# Minibinder variants against a Pseudomonas lipoprotein

Target, a Pseudomonas lipoprotein (possibly a single domain): MNALTTTVACLAFASLTSCALKPAEHRSPDRAEPSRTISLAENSDGGGNNCTFNAKTDQVWLNKENHSCKNDEMSYIKLDNVRSAVVIELRSNDCDENKGWTFKLRTIIDPVSTAWISIDQLRSKPLNTIITRGVLLVGTYDGGENITGKLSCVNVTASTQP

Starting binder: QELAAGYPSSGASPEEMLRFLINVISKKAGKKPAEILSVDVDEEAKTAIARIRTPSGKERDVELRKYPTEDPDEVWAVYDPEHNFYDILLQ

Computed backbone of the complex, before any changes:
């Protein structure tokens, strides 16, 4: 008994599938990793005006509609496949102003995907608590002005692949 | 007992980071914290494998990797591509 029967079965299988194959091409290794993104939306279900940008080091000026993100309309944030140790700073004022509110989030697991997170509700959360799976509230600031303003700036400080 | 004083500073070991995460996650879930049994660090590969005992007494492995960041330096963090770290910790 030698491996000829096994080889013949492989050949028969191969001939059936050879018509369909370019199998090496569709291999998952060549498939790009899922996009690592941050999204903003008006409504808790992602509805209304919304936008999405890559979770990389970036300063997103909503007053300039960076990434088509509308100023003063975004109330929810969602992470998709974000790496750990990413810091996301959410601010009520433009990126060059030091007024209003600021919330600083840090991802603590790789990867992190979240439901829609209410930005307004972050004000009621204690520091150094998990606000949702994989996300820690690590900083808050209340500059005394525009404390009820909507989101105008997102600063992202990304980590890279280990 | 300790308090989750905040995200550990730069230079925190993989064990220190994992202990912080265990404490924060377990407290929020109202569960006993998992116990860290050992941490095997490969400094050159920038990986660590932690063996933990879950609240129910099961032993599980958790992988950490060291992530380069722009601010501050490298940071140890849990690598969880299967999305099961919370379930493992609270099992």
């Amino acid at each position: 008994m030698n491996a000829l029967t096994t080889t013949v079965a492989c050949l028969a299988f191969a001939s059936l599938t050879s018509c369909a194959l370019k199998p090496a091409e569709h291999r998952s290794p060549d498939r790009a990793e899922p996009s690592r993104t941050i999204s903003l939306a008006e409504n808790s279900d992602g509805g209304g005006n919304n936008c999405t940008f890559n979770a990389k080091t970036d300063q997103v000026w909503l007053n300039k509609e960076n990434h088509s993100c509308k100023n003063d309309e975004m109330s929810y944030i969602k992470l998709d496949n974000v790496r750990s140790a990413v810091v996301i700073e959410l601010r009520s004022n433009d990126c060059d102003e030091n007024k209003g509110w600021t919330f600083k989030l840090r991802t603590i697991i790789d990867p992190v995907s979240t439901a829609w997170i209410s930005i307004d509700q972050l004000r009621s959360k204690p520091l150094n608590t998990i606000i949702t799976r994989g996300v820690l509230l690590v900083g808050t600031y209340d500059g005394g002005e525009n404390i009820t303003g909507k989101l105008s700036c997102v600063n992202v400080t990304a980590s890279t692949q280990p | 007992q300790e308090l989750a004083a905040g995200y550990p500073s730069s230079g925190a070991s993989p064990e220190e980071m994992l202990r912080f995460l265990i404490n924060v996650i377990s407290k929020k879930a109202g569960k006993k914290p998992a116990e860290i049994l050992s941490v095997d660090v490969d400094e050159e590969a920038k990986t660590a494998i932690a063996r933990i005992r879950t609240p129910s007494g099961k032993e599980r492995d958790v992988e950490l990797r060291k992530y380069p960041t722009e601010d501050p330096d490298e940071v140890w963090a849990v690598y969880d591509p299967e999305h099961n770290f919370y379930d493992i910790l609270l099992q």

All structures and changes in binding described here were computed, not measured.

## 1. Aspartate 87 to serine

Swapping the binder's aspartate 87 to serine weakened the modelled interaction. Asp87, on helix 2, had only grazed the target's Arg133, and serine found no lasting partner. The binder's Pro68 also lost its backbone hydrogen bond to target Thr160. A negative charge near the arginine may have helped even without close contact.

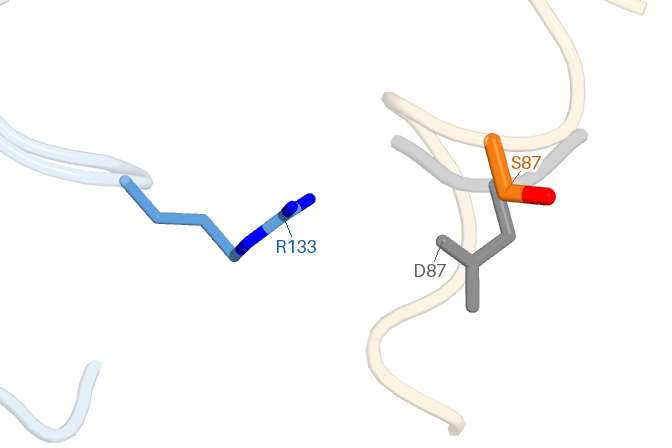
Aspartate 87 to serine near target Arg133, with the old side chain gray, the new one orange and the target blue. Throughout, dashed lines are the polar contacts of just the one model drawn; the text counts only contacts that most of the models share.

## 2. Lysine 28 to serine

Changing lysine 28 to serine was predicted to boost binding, and this variant became the baseline. On helix 1, the lysine had rested against the target's Ile130 and hydrogen-bonded to its backbone. Serine kept only the packing, while the binder's Val24 reached target Leu136. The shorter side chain perhaps let the helix settle against these hydrophobic residues.

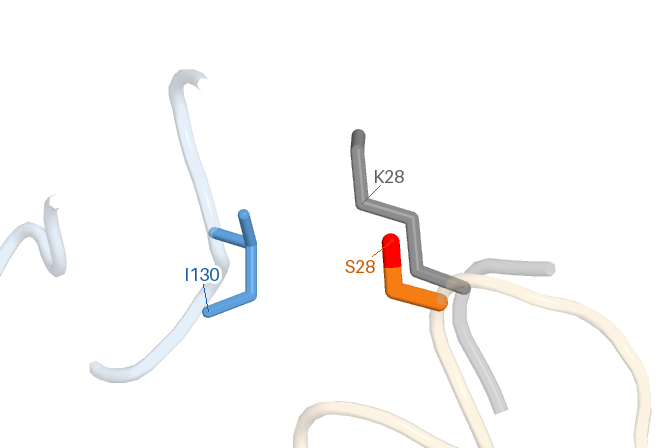
Lysine 28 to serine beside target Ile130.

## 3. Phenylalanine 20 to glutamine

The variant carrying phenylalanine 20 to glutamine ranked far worse. The ring had extended from helix 1 onto the target's Asn128 and Leu136, whereas glutamine held no contact. Polar and flexible, it was probably a poor cover for the leucine.

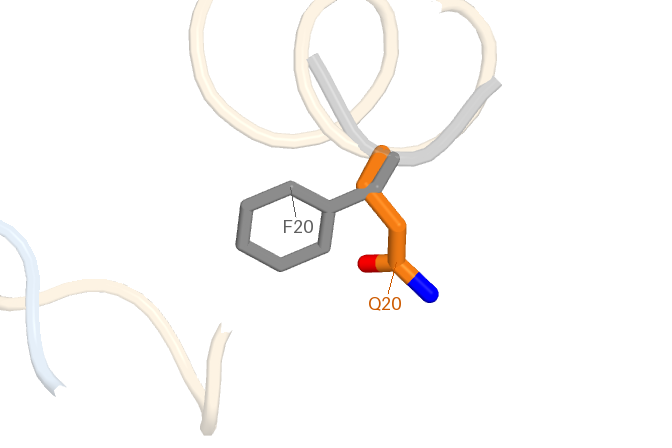
Phenylalanine 20 to glutamine, with the old binder overlaid on the new pose and no target residue near enough to draw.

## 4. Tyrosine 86 to arginine

With tyrosine 86 swapped to arginine, the modelled interaction got much weaker. From helix 2, Tyr86 had lain against the target's Ile109 and Arg133 and hydrogen-bonded to the backbone of Gly134. Arginine kept none of this, and its charge may have been unwelcome beside the target's own arginine.

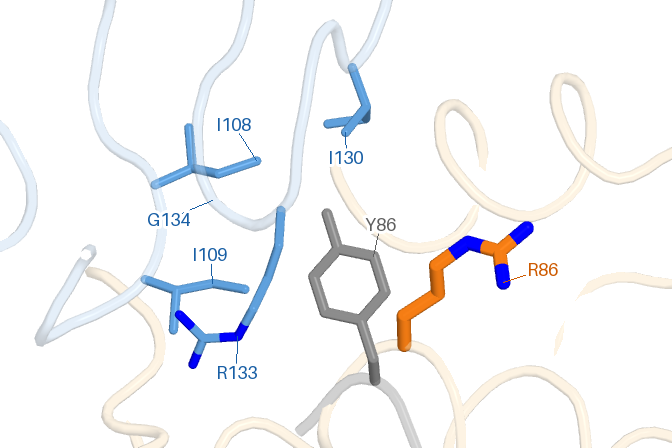
Tyrosine 86 to arginine near target Ile109, Arg133 and Gly134.

## 5. Proline 68 to aspartate and valine 75 to serine

Proline 68 to aspartate, paired with valine 75 to serine, had a negative predicted effect. Position 68, on strand 3, retained its backbone hydrogen bond to the target's Thr160. On strand 4, Val75 had covered target Ala85, but serine merely brushed target Arg106. Losing that nonpolar contact was a plausible cause, though the two swaps could not be separated.

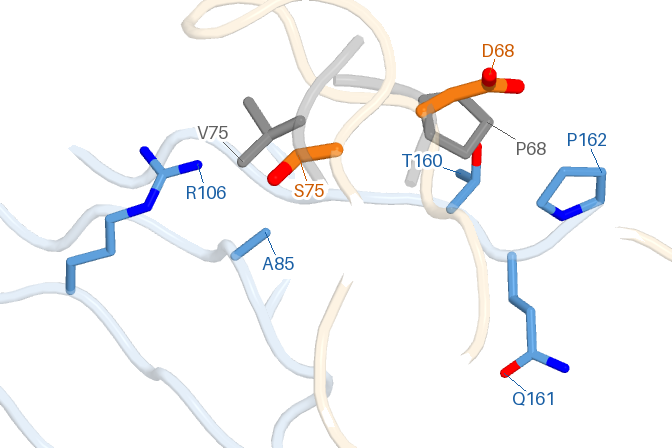
Proline 68 to aspartate and valine 75 to serine near target Ala85, Arg106 and Thr160.

## 6. Valine 75 to tryptophan

Swapping valine 75 to tryptophan ranked worse than the baseline. The large ring kept the contact with the target's Ala85 and added Arg106. However, the binder's Val24 and Ile25 came away from target Leu136 and Ile130, respectively, suggesting that bulk here disturbed the seating of helix 1.

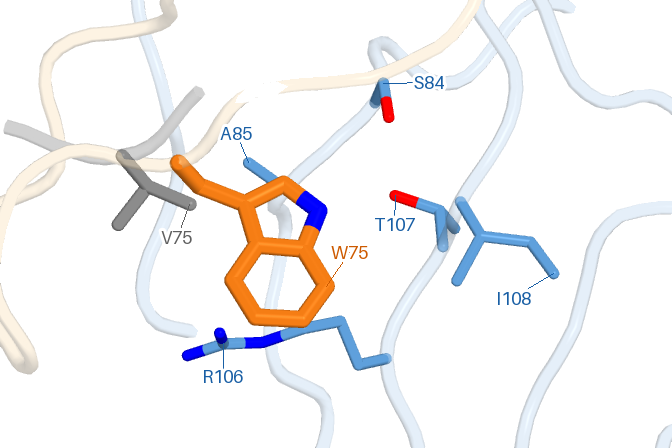
Valine 75 to tryptophan beside target Ala85 and Arg106.

## 7. Glycine 6 to serine and tyrosine 7 to threonine

Together, glycine 6 to serine and tyrosine 7 to threonine were predicted to diminish binding sharply. In this binder loop, Tyr7 had spread across the target's Arg106, Leu136 and Val138, with hydrogen bonds to Arg106 and, through the backbone, Asn128. Threonine only skimmed Asn128, and Ser6 lost the glycine's faint touch on that residue. The missing ring seemed the likelier cause, although this variant did not isolate it.

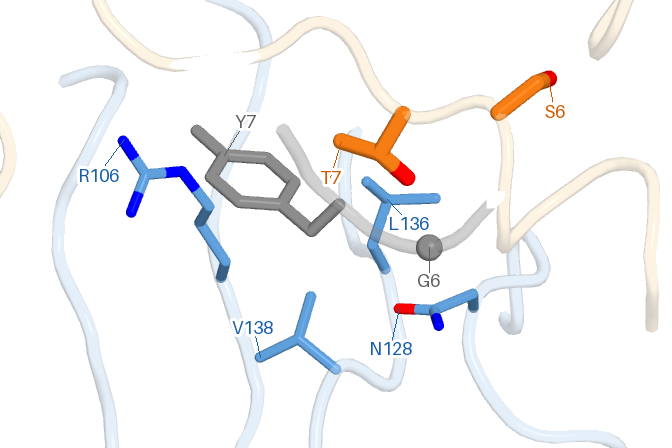
Glycine 6 to serine and tyrosine 7 to threonine near target Arg106, Asn128, Leu136 and Val138.

## 8. Phenylalanine 20 to valine

The predicted effect of phenylalanine 20 to valine was strongly negative. Like glutamine, valine lost the ring's contacts with the target's Asn128 and Leu136. Hydrophobicity alone was apparently not enough, and the position seemed to need the reach and flat face of a ring.

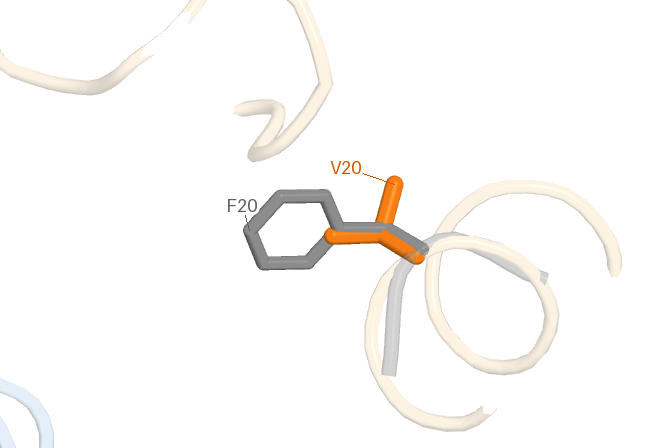
Phenylalanine 20 to valine, with the old binder overlaid on the new pose and no target residue within drawing range.

## 9. Valine 24 to tryptophan and arginine 65 to isoleucine

Combining valine 24 to tryptophan with arginine 65 to isoleucine weakened the modelled interaction. Val24 had touched the target's Ile130 and Leu136, but tryptophan kept only Ile130. On strand 3, Ile65 gave up the arginine's contact with target Pro162. The binder shifted, and its Phe20 and Ile25 lost packing too. Crowding under helix 1 could explain this, but either swap might have contributed.

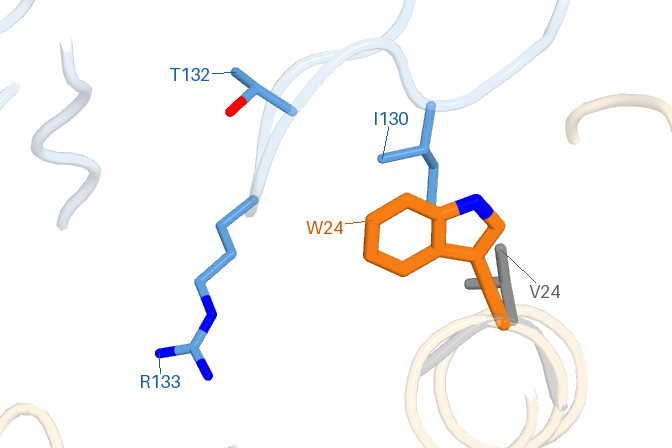
Valine 24 to tryptophan near target Ile130 and Arg133, with the old binder overlaid on the new pose.

## 10. Glycine 6 to alanine

Glycine 6 to alanine ranked better and was carried into the baseline alongside Ser28. Both residues made only glancing contact with the target's Asn128, and the binder's distant Tyr67 picked up target Arg83. The local contacts did not explain the gain, though alanine may have stiffened the loop holding Tyr7.

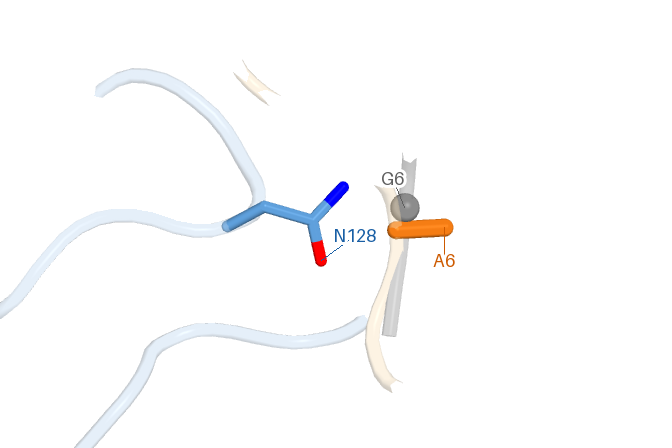
Glycine 6 to alanine next to target Asn128.

## 11. Threonine 69 to tryptophan and valine 78 to arginine

Swapping threonine 69 to tryptophan and valine 78 to arginine was predicted to diminish binding. Loop residue Thr69 had leaned on the target's Ser159, while tryptophan found no stable contact. On strand 4, Arg78 traded the valine's backbone pairing with target Asp110 for a backbone hydrogen bond to Ser84. The binder's Tyr67 also stopped packing against Asp110, so disruption there may have outweighed gains elsewhere.

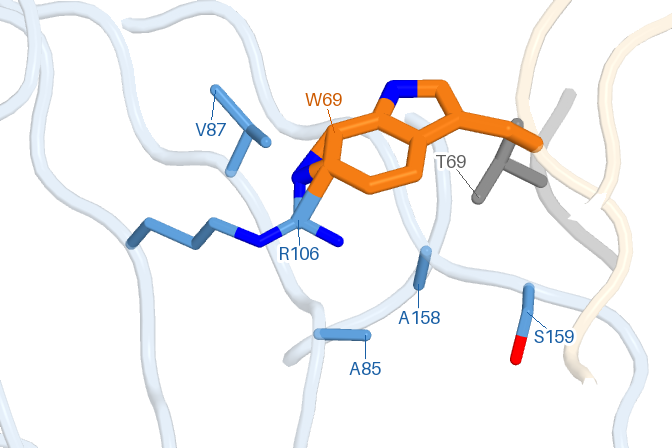
Threonine 69 to tryptophan near target Ala158 and Ser159.

## 12. Valine 24 to arginine and tyrosine 86 to leucine

The modelled interaction became far weaker with valine 24 to arginine and tyrosine 86 to leucine. Arg24 hydrogen-bonded to the backbone of the target's Asn128 but abandoned the valine's packing on Thr129, Ile130 and Leu136. Leu86 still touched target Arg133, yet missed Ile109 and had no hydroxyl to offer Gly134. Both swaps removed hydrophobic contact, and their shares of the loss were unclear.

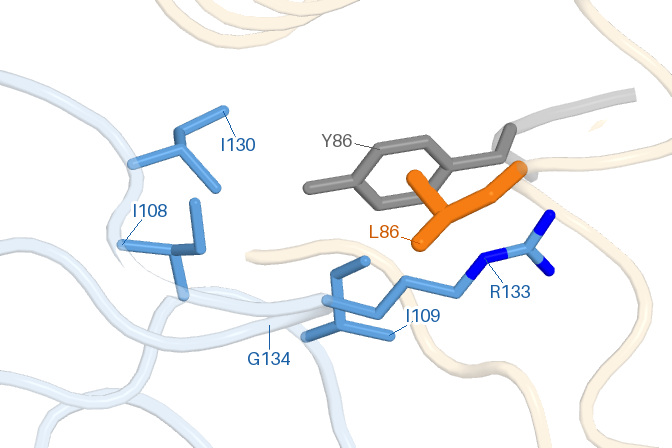
Tyrosine 86 to leucine near target Ile109, Arg133 and Gly134.

## 13. Alanine 29 to serine and tyrosine 67 to histidine

Alanine 29 to serine plus tyrosine 67 to histidine strengthened the modelled interaction, and both joined the baseline. Position 29, on helix 1, had no lasting target contact either way. On strand 3, histidine kept the tyrosine's packing against the target's Arg83, Ser84 and Asp110, let go of Ser159 and Pro162, and hydrogen-bonded to the Ser84 backbone instead of Asp110.

The binder shifted, moving its Tyr7 from target Leu136 onto Ala85 and Ile108, while its Ser10 replaced Pro68 as hydrogen-bond partner to target Thr160. The smaller ring may have permitted this fit, but neither swap was tested alone.

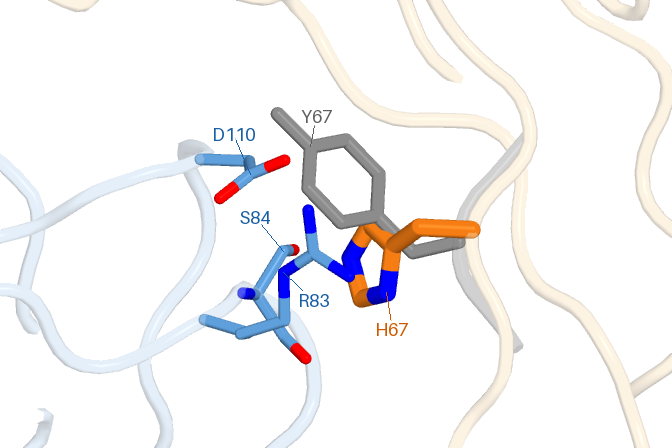
Tyrosine 67 to histidine beside target Arg83, Ser84 and Asp110, with the old binder overlaid on the new pose.

## 14. Serine 10 to alanine and histidine 83 to aspartate

Serine 10 to alanine with histidine 83 to aspartate ranked about level with the baseline, which was retained. Both sat in binder loops. Ala10 lost the hydrogen bond to the target's Thr160, while Asp83 formed a salt bridge with target Arg133, where histidine had only brushed Pro111 and Ser113. The effects may have cancelled, or both may have been small.

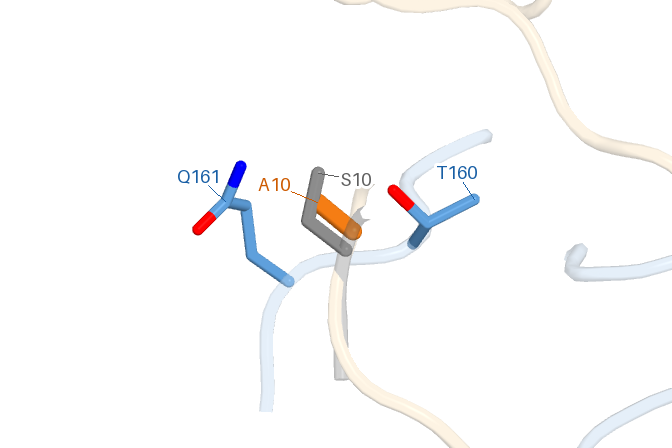
Serine 10 to alanine near target Thr160 and Gln161.

## 15. Alanine 4 to glutamate

Alanine 4 to glutamate left predicted binding essentially unchanged and was not kept. Either residue at this loop position scarcely met the target's Asn128. The bond from binder Ser10 to target Thr160 vanished again, suggesting that it mattered little.

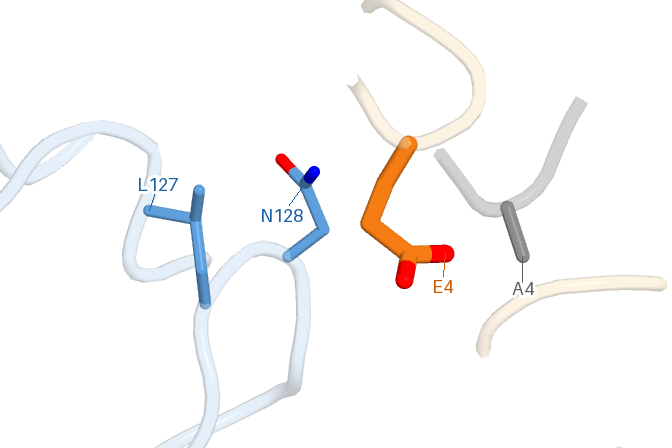
Alanine 4 to glutamate near target Leu127 and Asn128, with the old binder overlaid on the new pose.

## 16. Tyrosine 7 to leucine

Swapping tyrosine 7 to leucine ranked much worse. The ring had spanned the target's Ala85, Arg106 and Ile108, of which leucine reached only Arg106. The binder's His67 also lost its hydrogen bond to target Ser84. Together with the threonine variant, this suggested that a broad aromatic side chain anchored the loop.

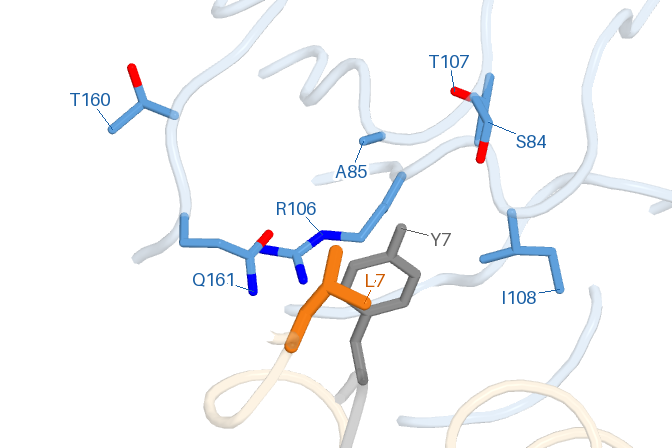
Tyrosine 7 to leucine near target Ala85, Arg106 and Ile108.

## 17. Threonine 69 to isoleucine

The predicted effect of threonine 69 to isoleucine was neutral, so the baseline stood. Isoleucine settled against the target's Ala158 and Ser159, where threonine had by then been making little contact. The neighbouring binder residue Glu70 lost target Lys56 and Thr57, possibly offsetting the gain.

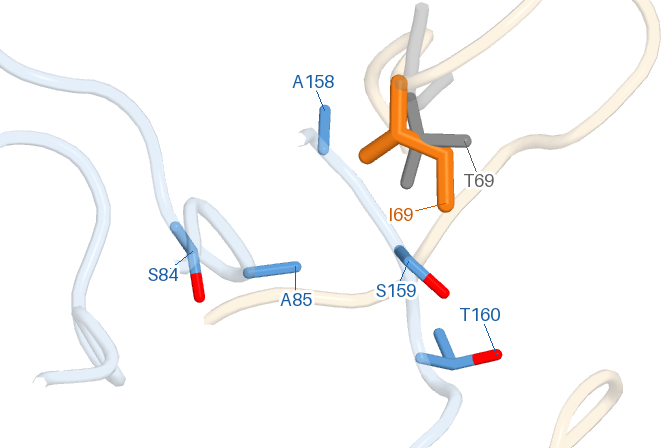
Threonine 69 to isoleucine beside target Ala158 and Ser159.

## Final design

Variant 13 was the best overall, ranking far better than the start with a confidently predicted interface. It carried glycine 6 to alanine, lysine 28 to serine, alanine 29 to serine and tyrosine 67 to histidine.

Final binder: QELAAAYPSSGASPEEMLRFLINVISKSSGKKPAEILSVDVDEEAKTAIARIRTPSGKERDVELRKHPTEDPDEVWAVYDPEHNFYDILLQ

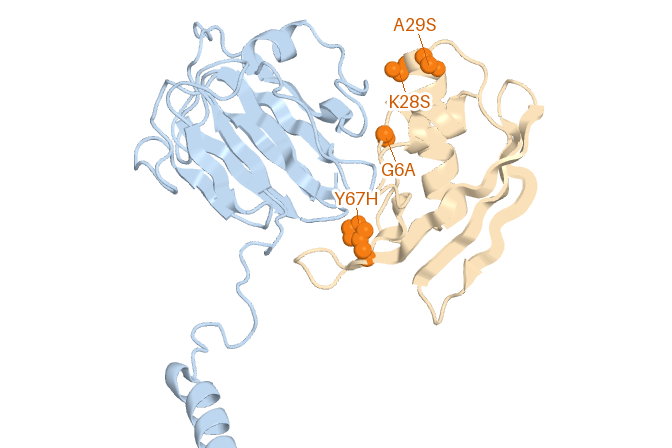
The final complex, with the target pale blue, the binder pale orange and side chains differing from the start as orange spheres.

## What the target wants

The predictions favored aromatic rings at binder positions 7, 20 and 86. In the final model, Tyr7 covered the target's Ala85, Arg106 and Ile108, Phe20 met Ile108, and Tyr86 lay across Ile109, Ile130 and Arg133 while hydrogen-bonding to Gly134. Around them, the binder's Leu21, Val24, Ile25 and Phe85 supplied hydrophobic cover for the target's isoleucines.

Compact side chains were favored nearby: alanine at 6, serine at 28, valine at 75 and, on evidence from paired swaps, valine at 24. The preferred polar contacts were binder His67 with target Ser84 (also from a paired swap), binder Asp87 with target Arg133, and backbone pairing of binder Val78 and Asp80 with target Asp110.

The predictions argued against replacing the three rings with non-aromatic residues, adding bulk at 24 or 75, and removing the charge at 87. New contacts helped little when established ones were lost in exchange.